# Editing a minibinder against a Rhizobacter DUF2917 protein

The target, a DUF2917 domain-containing protein from an unclassified Rhizobacter: MNTTDLHPAAISLRKGQIHRIRHGTGQRIEALNGCLWVTIDNDLRDVFVSPGEGFSIDRDADTLVSAMADSSFVVLEPL

The starting minibinder, 82 residues long: MREKVIKEMKKIIEEKDLSKKEKTEAFYEKLKEYFDLSEDLLNFIASLVKNHFKVKENYSKEQIINLFTNVYKLAERLKAAQ

Modelled complex:
């Protein structure tokens, strides 16, 4: 029985909407519903994040979370 | 082939006399020309690019190249999945 019941508020995006994370190093994106497309400024990576998956932010350049369908996710702080 | 189109898009983006809007229009025309995308998919991609520019006002040329490169890769994947 560990810490999993403590969640930050979910962020909801309609298809095509975008959430911008500035200075996000150490934070983690975890998808709850839908499908997210995650990109980072000045970085060639583009990552799909499906429900049950996550993406750990490793750069302070802007991270852009785009909804490929109506989606929800949480942004977890480092410990 | 894909690398050639990306190089052509980089040249358009690096053109110093084009506005962000003009670069976006040129990029959109290249996507239409290169991919046989449905109207719905084209509209989604156009909306996605527009929304990227809404959430962030100050894009460097390098950041615009990064955005368009990733959107091109996304369009390729969406076309392949239909």
């Amino acid at each position: 029985m560990n810490t999993t019941d403590l969640h930050p508020a979910a962020i909801s995006l309609r298809k095509g909407q975008i959430h911008r994370i500035r200075h996000g190093t150490g934070q983690r994106i975890e998808a709850l519903n839908g499908c997210l497309w995650v990109t980072i400024d000045n970085d060639l990576r583009d990552v799909f994040v499906s429900p049950g998956e996550g993406f750990s932010i490793d750069r302070d350049a802007d991270t852009l979370v785009s909804a490929m369908a109506d989606s929800s996710f949480v942004v977890l702080e480092p410990l | 082939m894909r690398e050639k189109v990306i190089k052509e898009m980089k040249k358009i983006i690096e053109e110093k006399d084009l506005s962000k809007k003009e670069k976006t229009e040129a990029f959109y025309e290249k996507l239409k020309e290169y991919f046989d995308l449905s109207e719905d998919l084209l509209n989604f991609i156009a909306s996605l690019v527009k929304n990227h520019f809404k959430v962030k006002e100050n894009y460097s040329k390098e950041q615009i190249i990064n955005l368009f490169t990733n959107v091109y890769k996304l369009a390729e994947r969406l076309k392949a999945a239909q």

The site spans strands and loops of the target, offering nonpolar surface at I18, W37, F48, L64 and M68, negative charge at D41, D46 and D62, and positive charge at R20. The binder meets it with helix 3, helix 4 and the loop between them.

All structures and outcomes here are computed, and none is measured. Each design is made from, and compared with, the best so far: the incumbent.

## N58D

Does N58D outperform the starting design? Yes, it is predicted to bind better. Binder loop residue N58 has no steady partner, whereas aspartate forms a salt bridge with target R20. That attraction seems to outweigh the like charge of nearby target D62. This design becomes the incumbent.

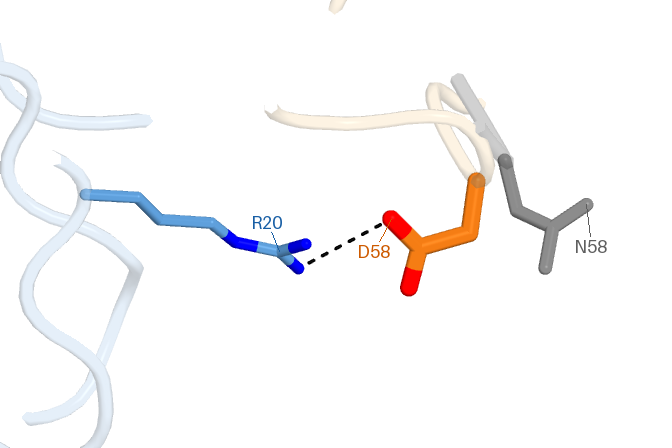
N58D beside target R20, with the old side chain gray, the new one orange and the target blue. In every panel, a dashed line is a polar contact in that particular model; the text counts only contacts that most of the models share.

## N70P+K73S+L74F

What does N70P+K73S+L74F do to target engagement? It probably weakens it greatly, and no reliable pose emerges. In the incumbent's helix 4, N70 rests on target W37 and T39, K73 bonds to target D46 and the L44 backbone, and L74 covers target W37, F48 and M68. Proline may disrupt the helix, but the three effects cannot be separated.

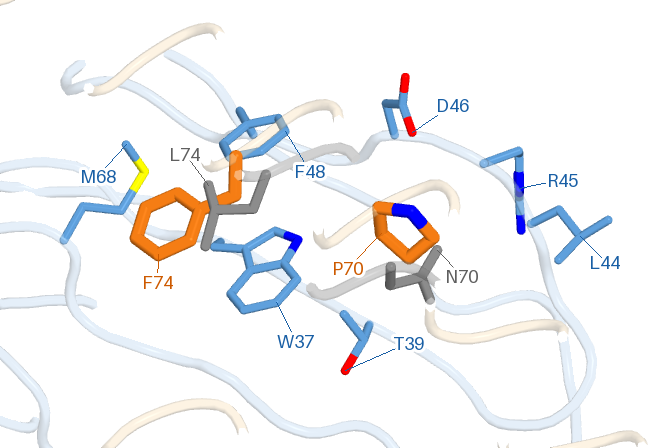
N70P and L74F with target W37, T39, F48 and M68.

## R77K

Briefly, R77K and binding? No effect is predicted. Lysine keeps both of arginine's contacts from helix 4, pairing with target D46 and lying against target F48. Either long, positive side chain appears to serve, and the incumbent stays.

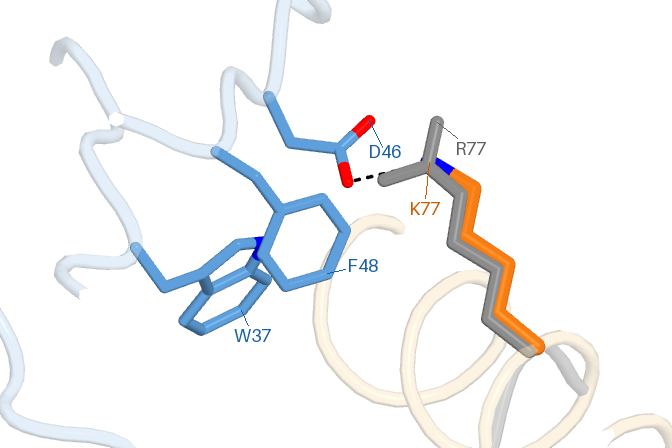
R77K with target W37, D46 and F48.

## H52E

Is H52E a good or a bad idea for binding? Bad, by prediction: binding drops sharply. From helix 3, H52 nestles against target I18 and L64 and hydrogen-bonds to target S66. The glutamate design has no dependable pose, plausibly because burying a negative charge against this largely nonpolar patch is costly.

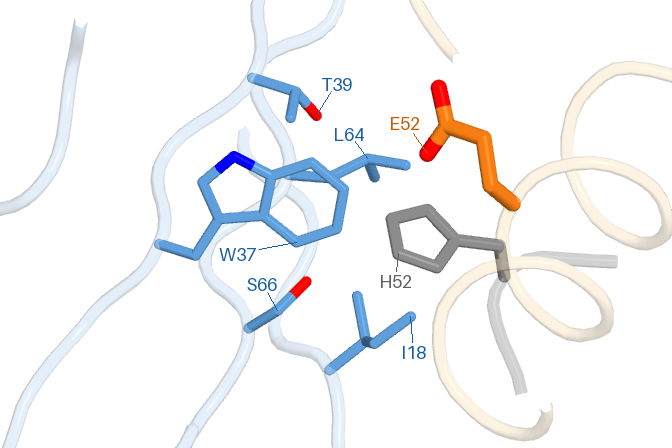
H52E with target I18, L64 and S66.

## K56S

Is it fair to say that K56S beats the incumbent? No, it is predicted to bind far worse. From the binder loop, K56 bridges to target D41 and D62 and lies along target R20 despite their like charges. Serine only grazes that arginine, and binder D58 loses its bridge too. Both reach and charge seem to matter.

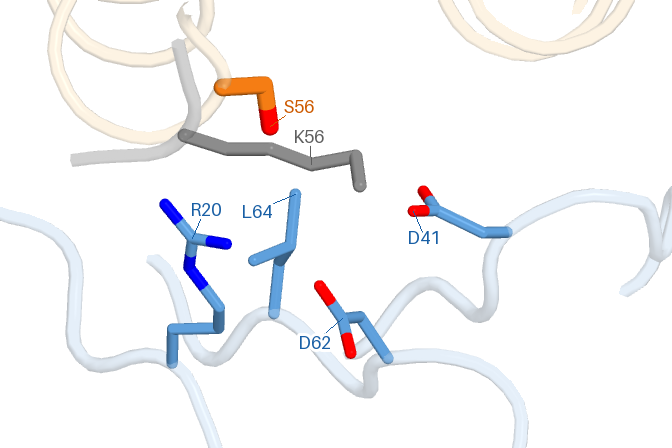
K56S with target R20, D41 and D62.

## N66F+N70D+L74E

What should we expect from N66F+N70D+L74E? Probably much weaker engagement, with no trustworthy pose. In the incumbent, N66 hydrogen-bonds to the target backbone at I40 and D43, which a phenylalanine side chain cannot do. The other edits put acids where helix 4 covers target W37, near acidic target D46. Any of the three could contribute.

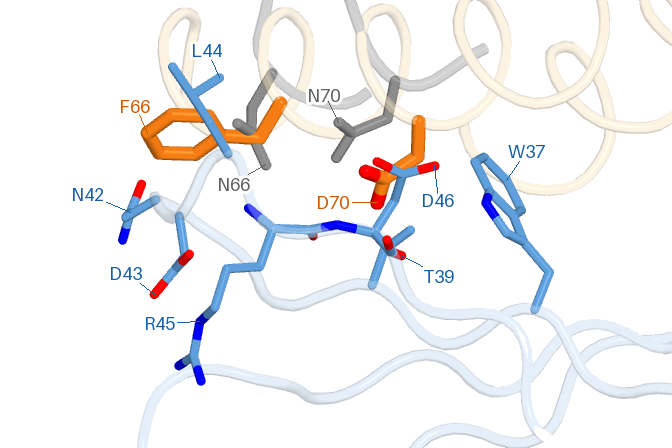
N70D and N66F laid onto the earlier design's pose, near target W37, T39, N42 and D43.

## N51D

In short, how does N51D affect binding? It impairs it in the model. On helix 3, N51 hydrogen-bonds to the backbone of target G16 and leans on target I18, while aspartate hardly meets either. The likely reason is that an amide can donate a hydrogen bond and a carboxylate cannot.

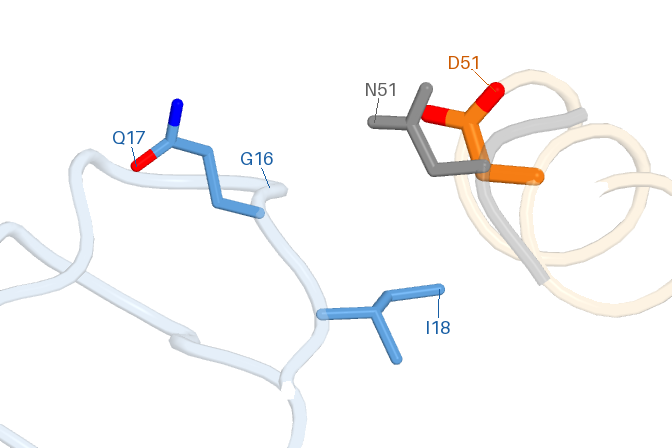
N51D with target G16, Q17 and I18.

## L74A

Would L74A help or hurt? It hurts, as predicted binding drops. Alanine still touches target W37 and F48 but no longer reaches target M68. Binder N70 also loses its packing, and binder D58 its bridge. This hydrophobic patch appears to reward leucine's extra bulk.

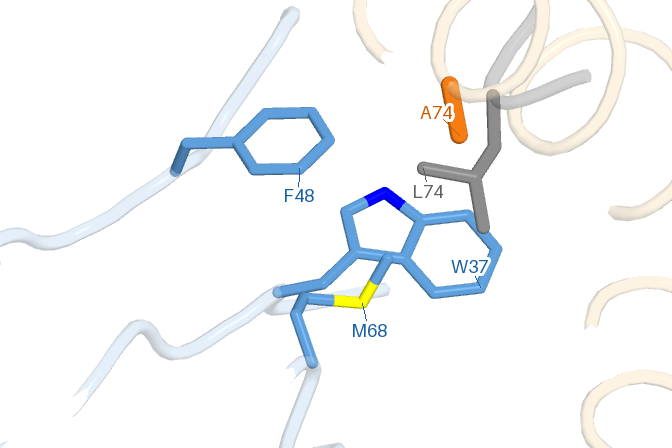
L74A with target W37, F48 and M68.

## K56T+Q63K+K73R

Does K56T+Q63K+K73R outdo the incumbent? No, its computed binding falls far short. On helix 4, R73 keeps lysine's contacts and K63 gains a salt bridge to target D41. But T56 trades both of lysine's bridges for contact with target L64, and binder D58 loses its bridge. Given K56S, position 56 is the main suspect, though it is not isolated here.

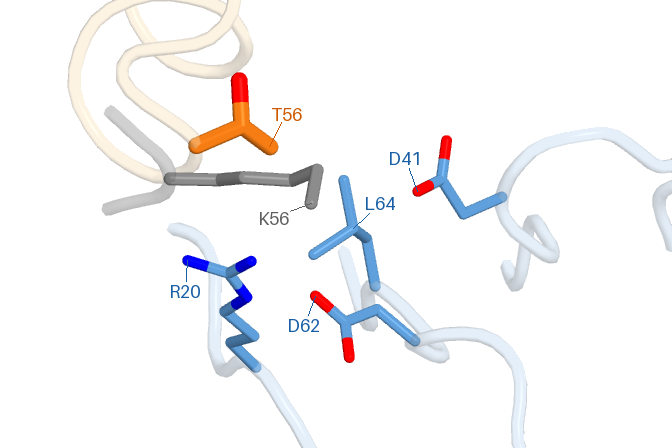
K56T with target R20, D41, D62 and L64.

## K56N

What follows for engagement from K56N? Probably a large loss. Asparagine only brushes target R20 and D62, and the salt bridges from binder positions 56 and 58 all vanish. As with serine, polarity alone seems a poor substitute for a long, charged side chain.

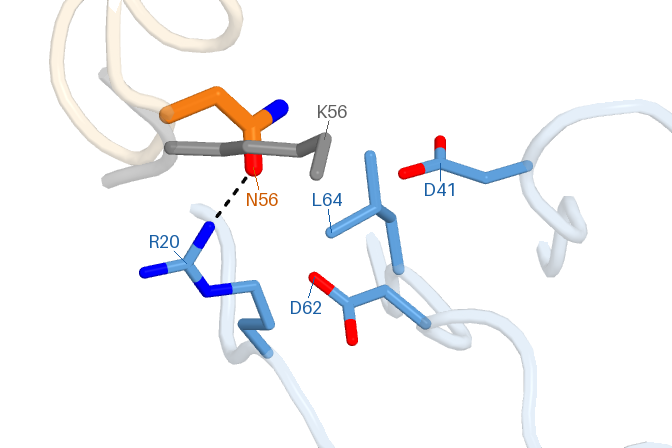
K56N with target R20, D41 and D62.

## K23L

Briefly, K23L and binding? It improves predicted binding. Neither residue at this helix 2 position steadily touches the target, and binder N66 even loses its bond to target I40, so the contacts do not explain the gain. K23L joins N58D in the incumbent.

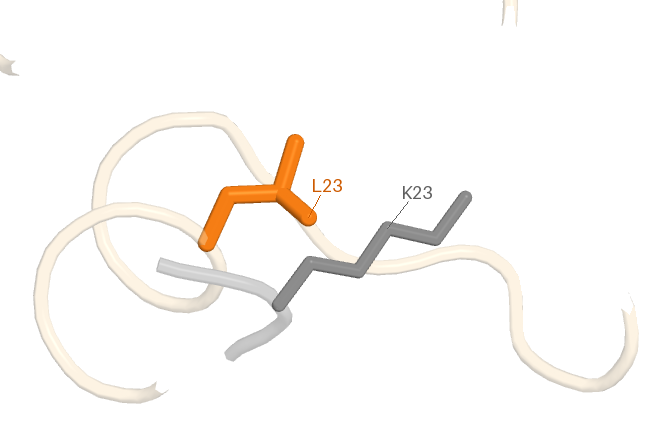
K23L, with no target residue close enough to draw.

## A26L+F35L+Q63I

Good idea or bad, A26L+F35L+Q63I? Bad, in that modelled affinity falls. Binder positions 26 and 35, on helix 2, make no lasting target contact, and position 63 only skims target D41 before and after. Binder K56 stops packing against that aspartate and binder D58 loses its bridge, suggesting an indirect disturbance of the loop.

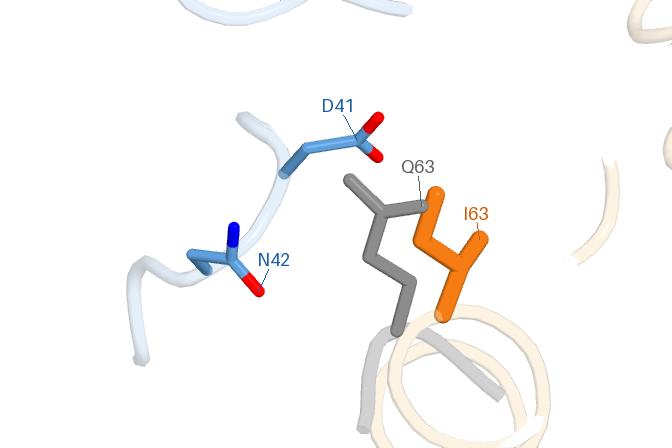
Q63I with target D41 and N42.

## K56R

Can we say that K56R outperforms the incumbent? No, it is predicted to underperform. Arginine keeps the bridges to target D41 and D62, which may be why it costs less than serine or asparagine. Yet lysine's packing against target R20 and D41 disappears, as does the bridge from binder D58. Shape apparently counts alongside charge.

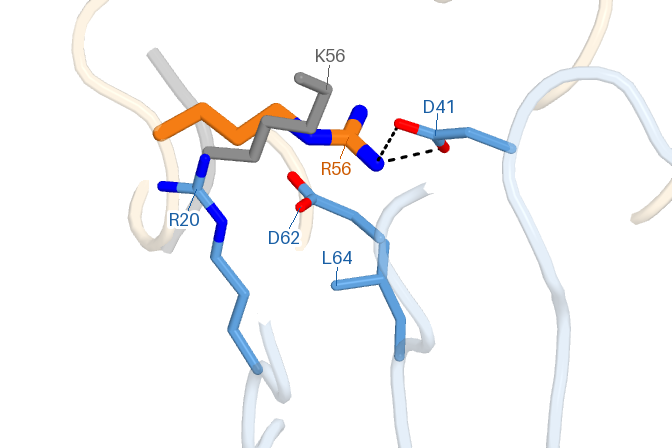
K56R with target R20, D41 and D62.

## S47G

How will engagement respond to S47G? Probably with no change. This helix 3 position has no steady target partner as either residue. Glycine often destabilizes helices, but no penalty shows here, and the incumbent keeps serine.

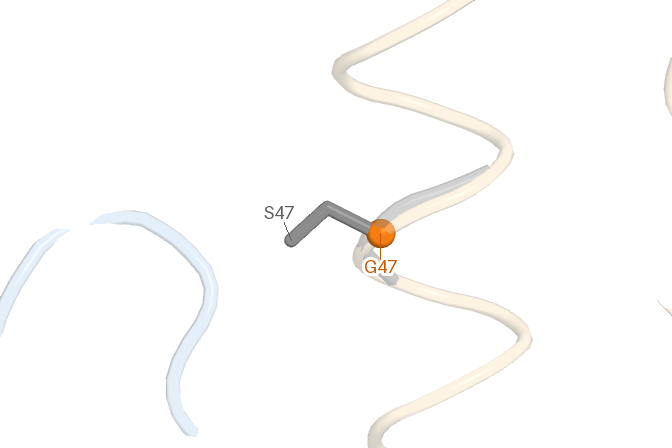
S47G, with no target residue near enough to show.

## F35L

What does F35L do for binding? Nothing appreciable is predicted, so it is not adopted. Neither side chain holds a target contact. The loss with A26L+F35L+Q63I therefore probably involves the other edits or the combination.

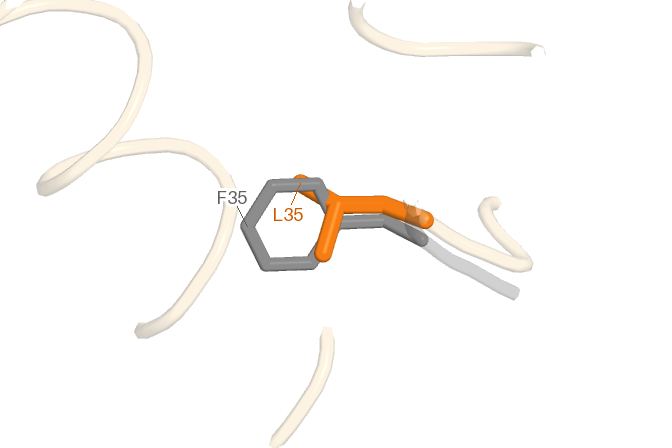
F35L, with no target residue within drawing range.

## R77K with K23L in place

Is R77K a good or a bad idea on this incumbent? Neither, really: predicted binding holds steady, and arginine stays. Lysine still lies against target F48, but this time binder positions 77 and 73 both lose their bridges to target D46. Those bridges may contribute little.

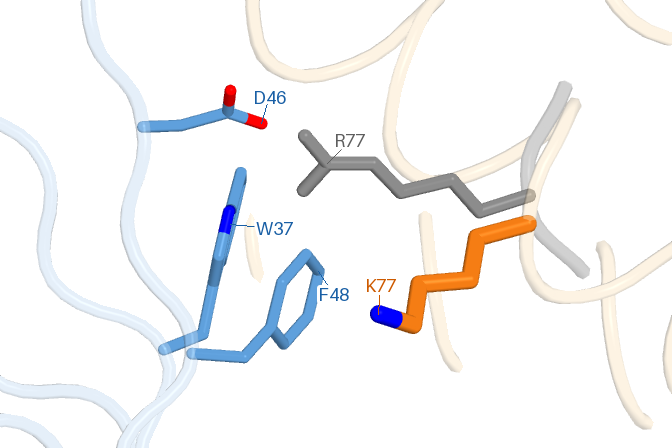
R77K near target W37, D46 and F48.

## K21E+F35L+L48M

Does K21E+F35L+L48M surpass the incumbent? Yes, it is predicted to bind better, and all three edits are carried forward. On helix 3, L48 touches target G16, whereas flexible methionine settles against target W37. Binder N66 and N70 gain hydrogen bonds to the target backbone at I40 and D43 respectively, while binder V55 loses its backbone bond to target R20.

The two helix 2 edits have no steady contacts, and F35L alone is neutral. Methionine against an aromatic ring is thus an appealing explanation, but no design isolates it.

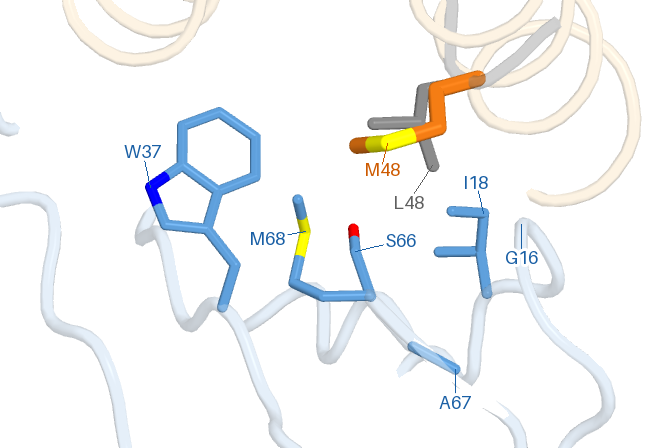
L48M with target G16, I18, W37 and M68.

## D58Q+N70Y+L78V

What is the consequence of D58Q+N70Y+L78V? Probably far weaker engagement, and the binder cannot be placed with confidence. Glutamine removes the charge that pairs with target R20, and valine shortens a helix 4 side chain touching target M68. Tyrosine may crowd the space N70 fills among target W37, T39 and L44. Each edit's share is unknown.

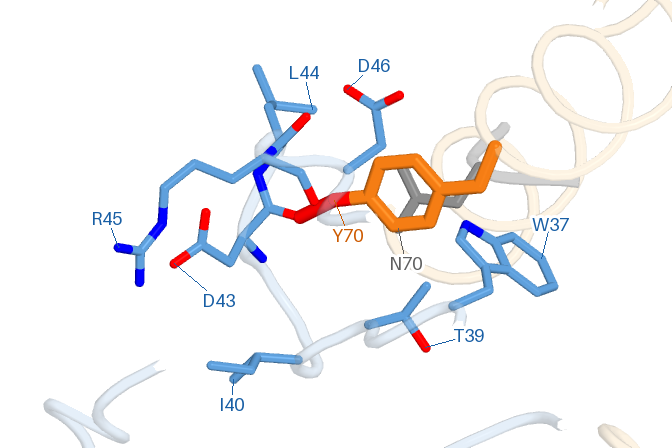
N70Y with target W37, T39, D43 and L44.

## E57W+Y59F+K73Y

Briefly, E57W+Y59F+K73Y and binding? It severely impairs predicted binding, leaving no credible pose. The incumbent's loop residues E57 and Y59 scarcely touch the target, while its K73 bonds to target D46 and the L44 backbone. Replacing that lysine or reshaping the loop could be responsible.

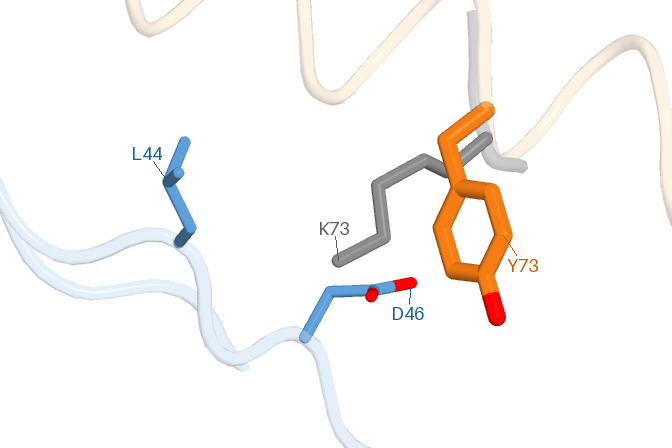
K73Y laid onto the earlier design's pose, beside target L44 and D46.

## The resulting design

The best design overall carries K21E+K23L+F35L+L48M+N58D. It is predicted to bind far better than the start, through a confidently modelled interface.

Its sequence: MREKVIKEMKKIIEEKDLSKEELTEAFYEKLKEYLDLSEDLLNFIASMVKNHFKVKEDYSKEQIINLFTNVYKLAERLKAAQ

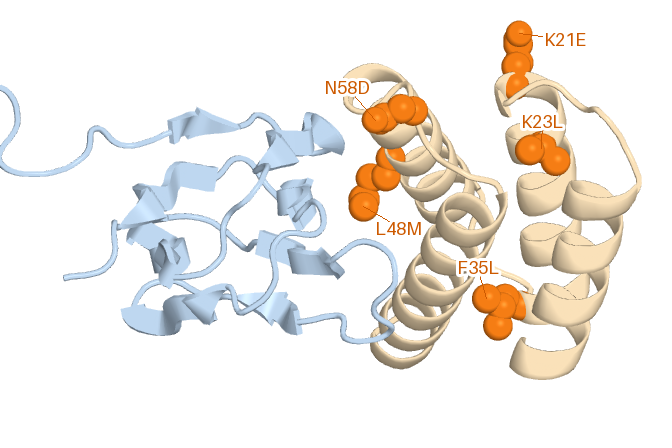
The whole final complex, target pale blue and binder pale orange, with side chains that differ from the start as orange spheres.

## What this target wants

In the binder loop, the predictions favor lysine at 56, reaching target D41 and D62, and aspartate at 58, facing target R20. Every replacement tried at 56 fares worse, even arginine.

On helix 3, they favor a hydrogen-bond donor at 51 for the target G16 backbone, and histidine at 52 against target I18, L64 and S66. Methionine at 48 fits against target W37, though its support comes from a combined edit.

On helix 4, they favor leucine's hydrophobic bulk at 74, over target W37, F48 and M68. Binder N66, N70 and K73 hold the backbone of a target loop, though none is tested alone, and position 77 accepts arginine or lysine. Away from the interface, leucine is favored at 23.

The predictions argue against acids at binder positions 51 and 52, short neutral side chains at 56, shrinking 74, and replacing several of helix 4's contact residues with unlike ones at once.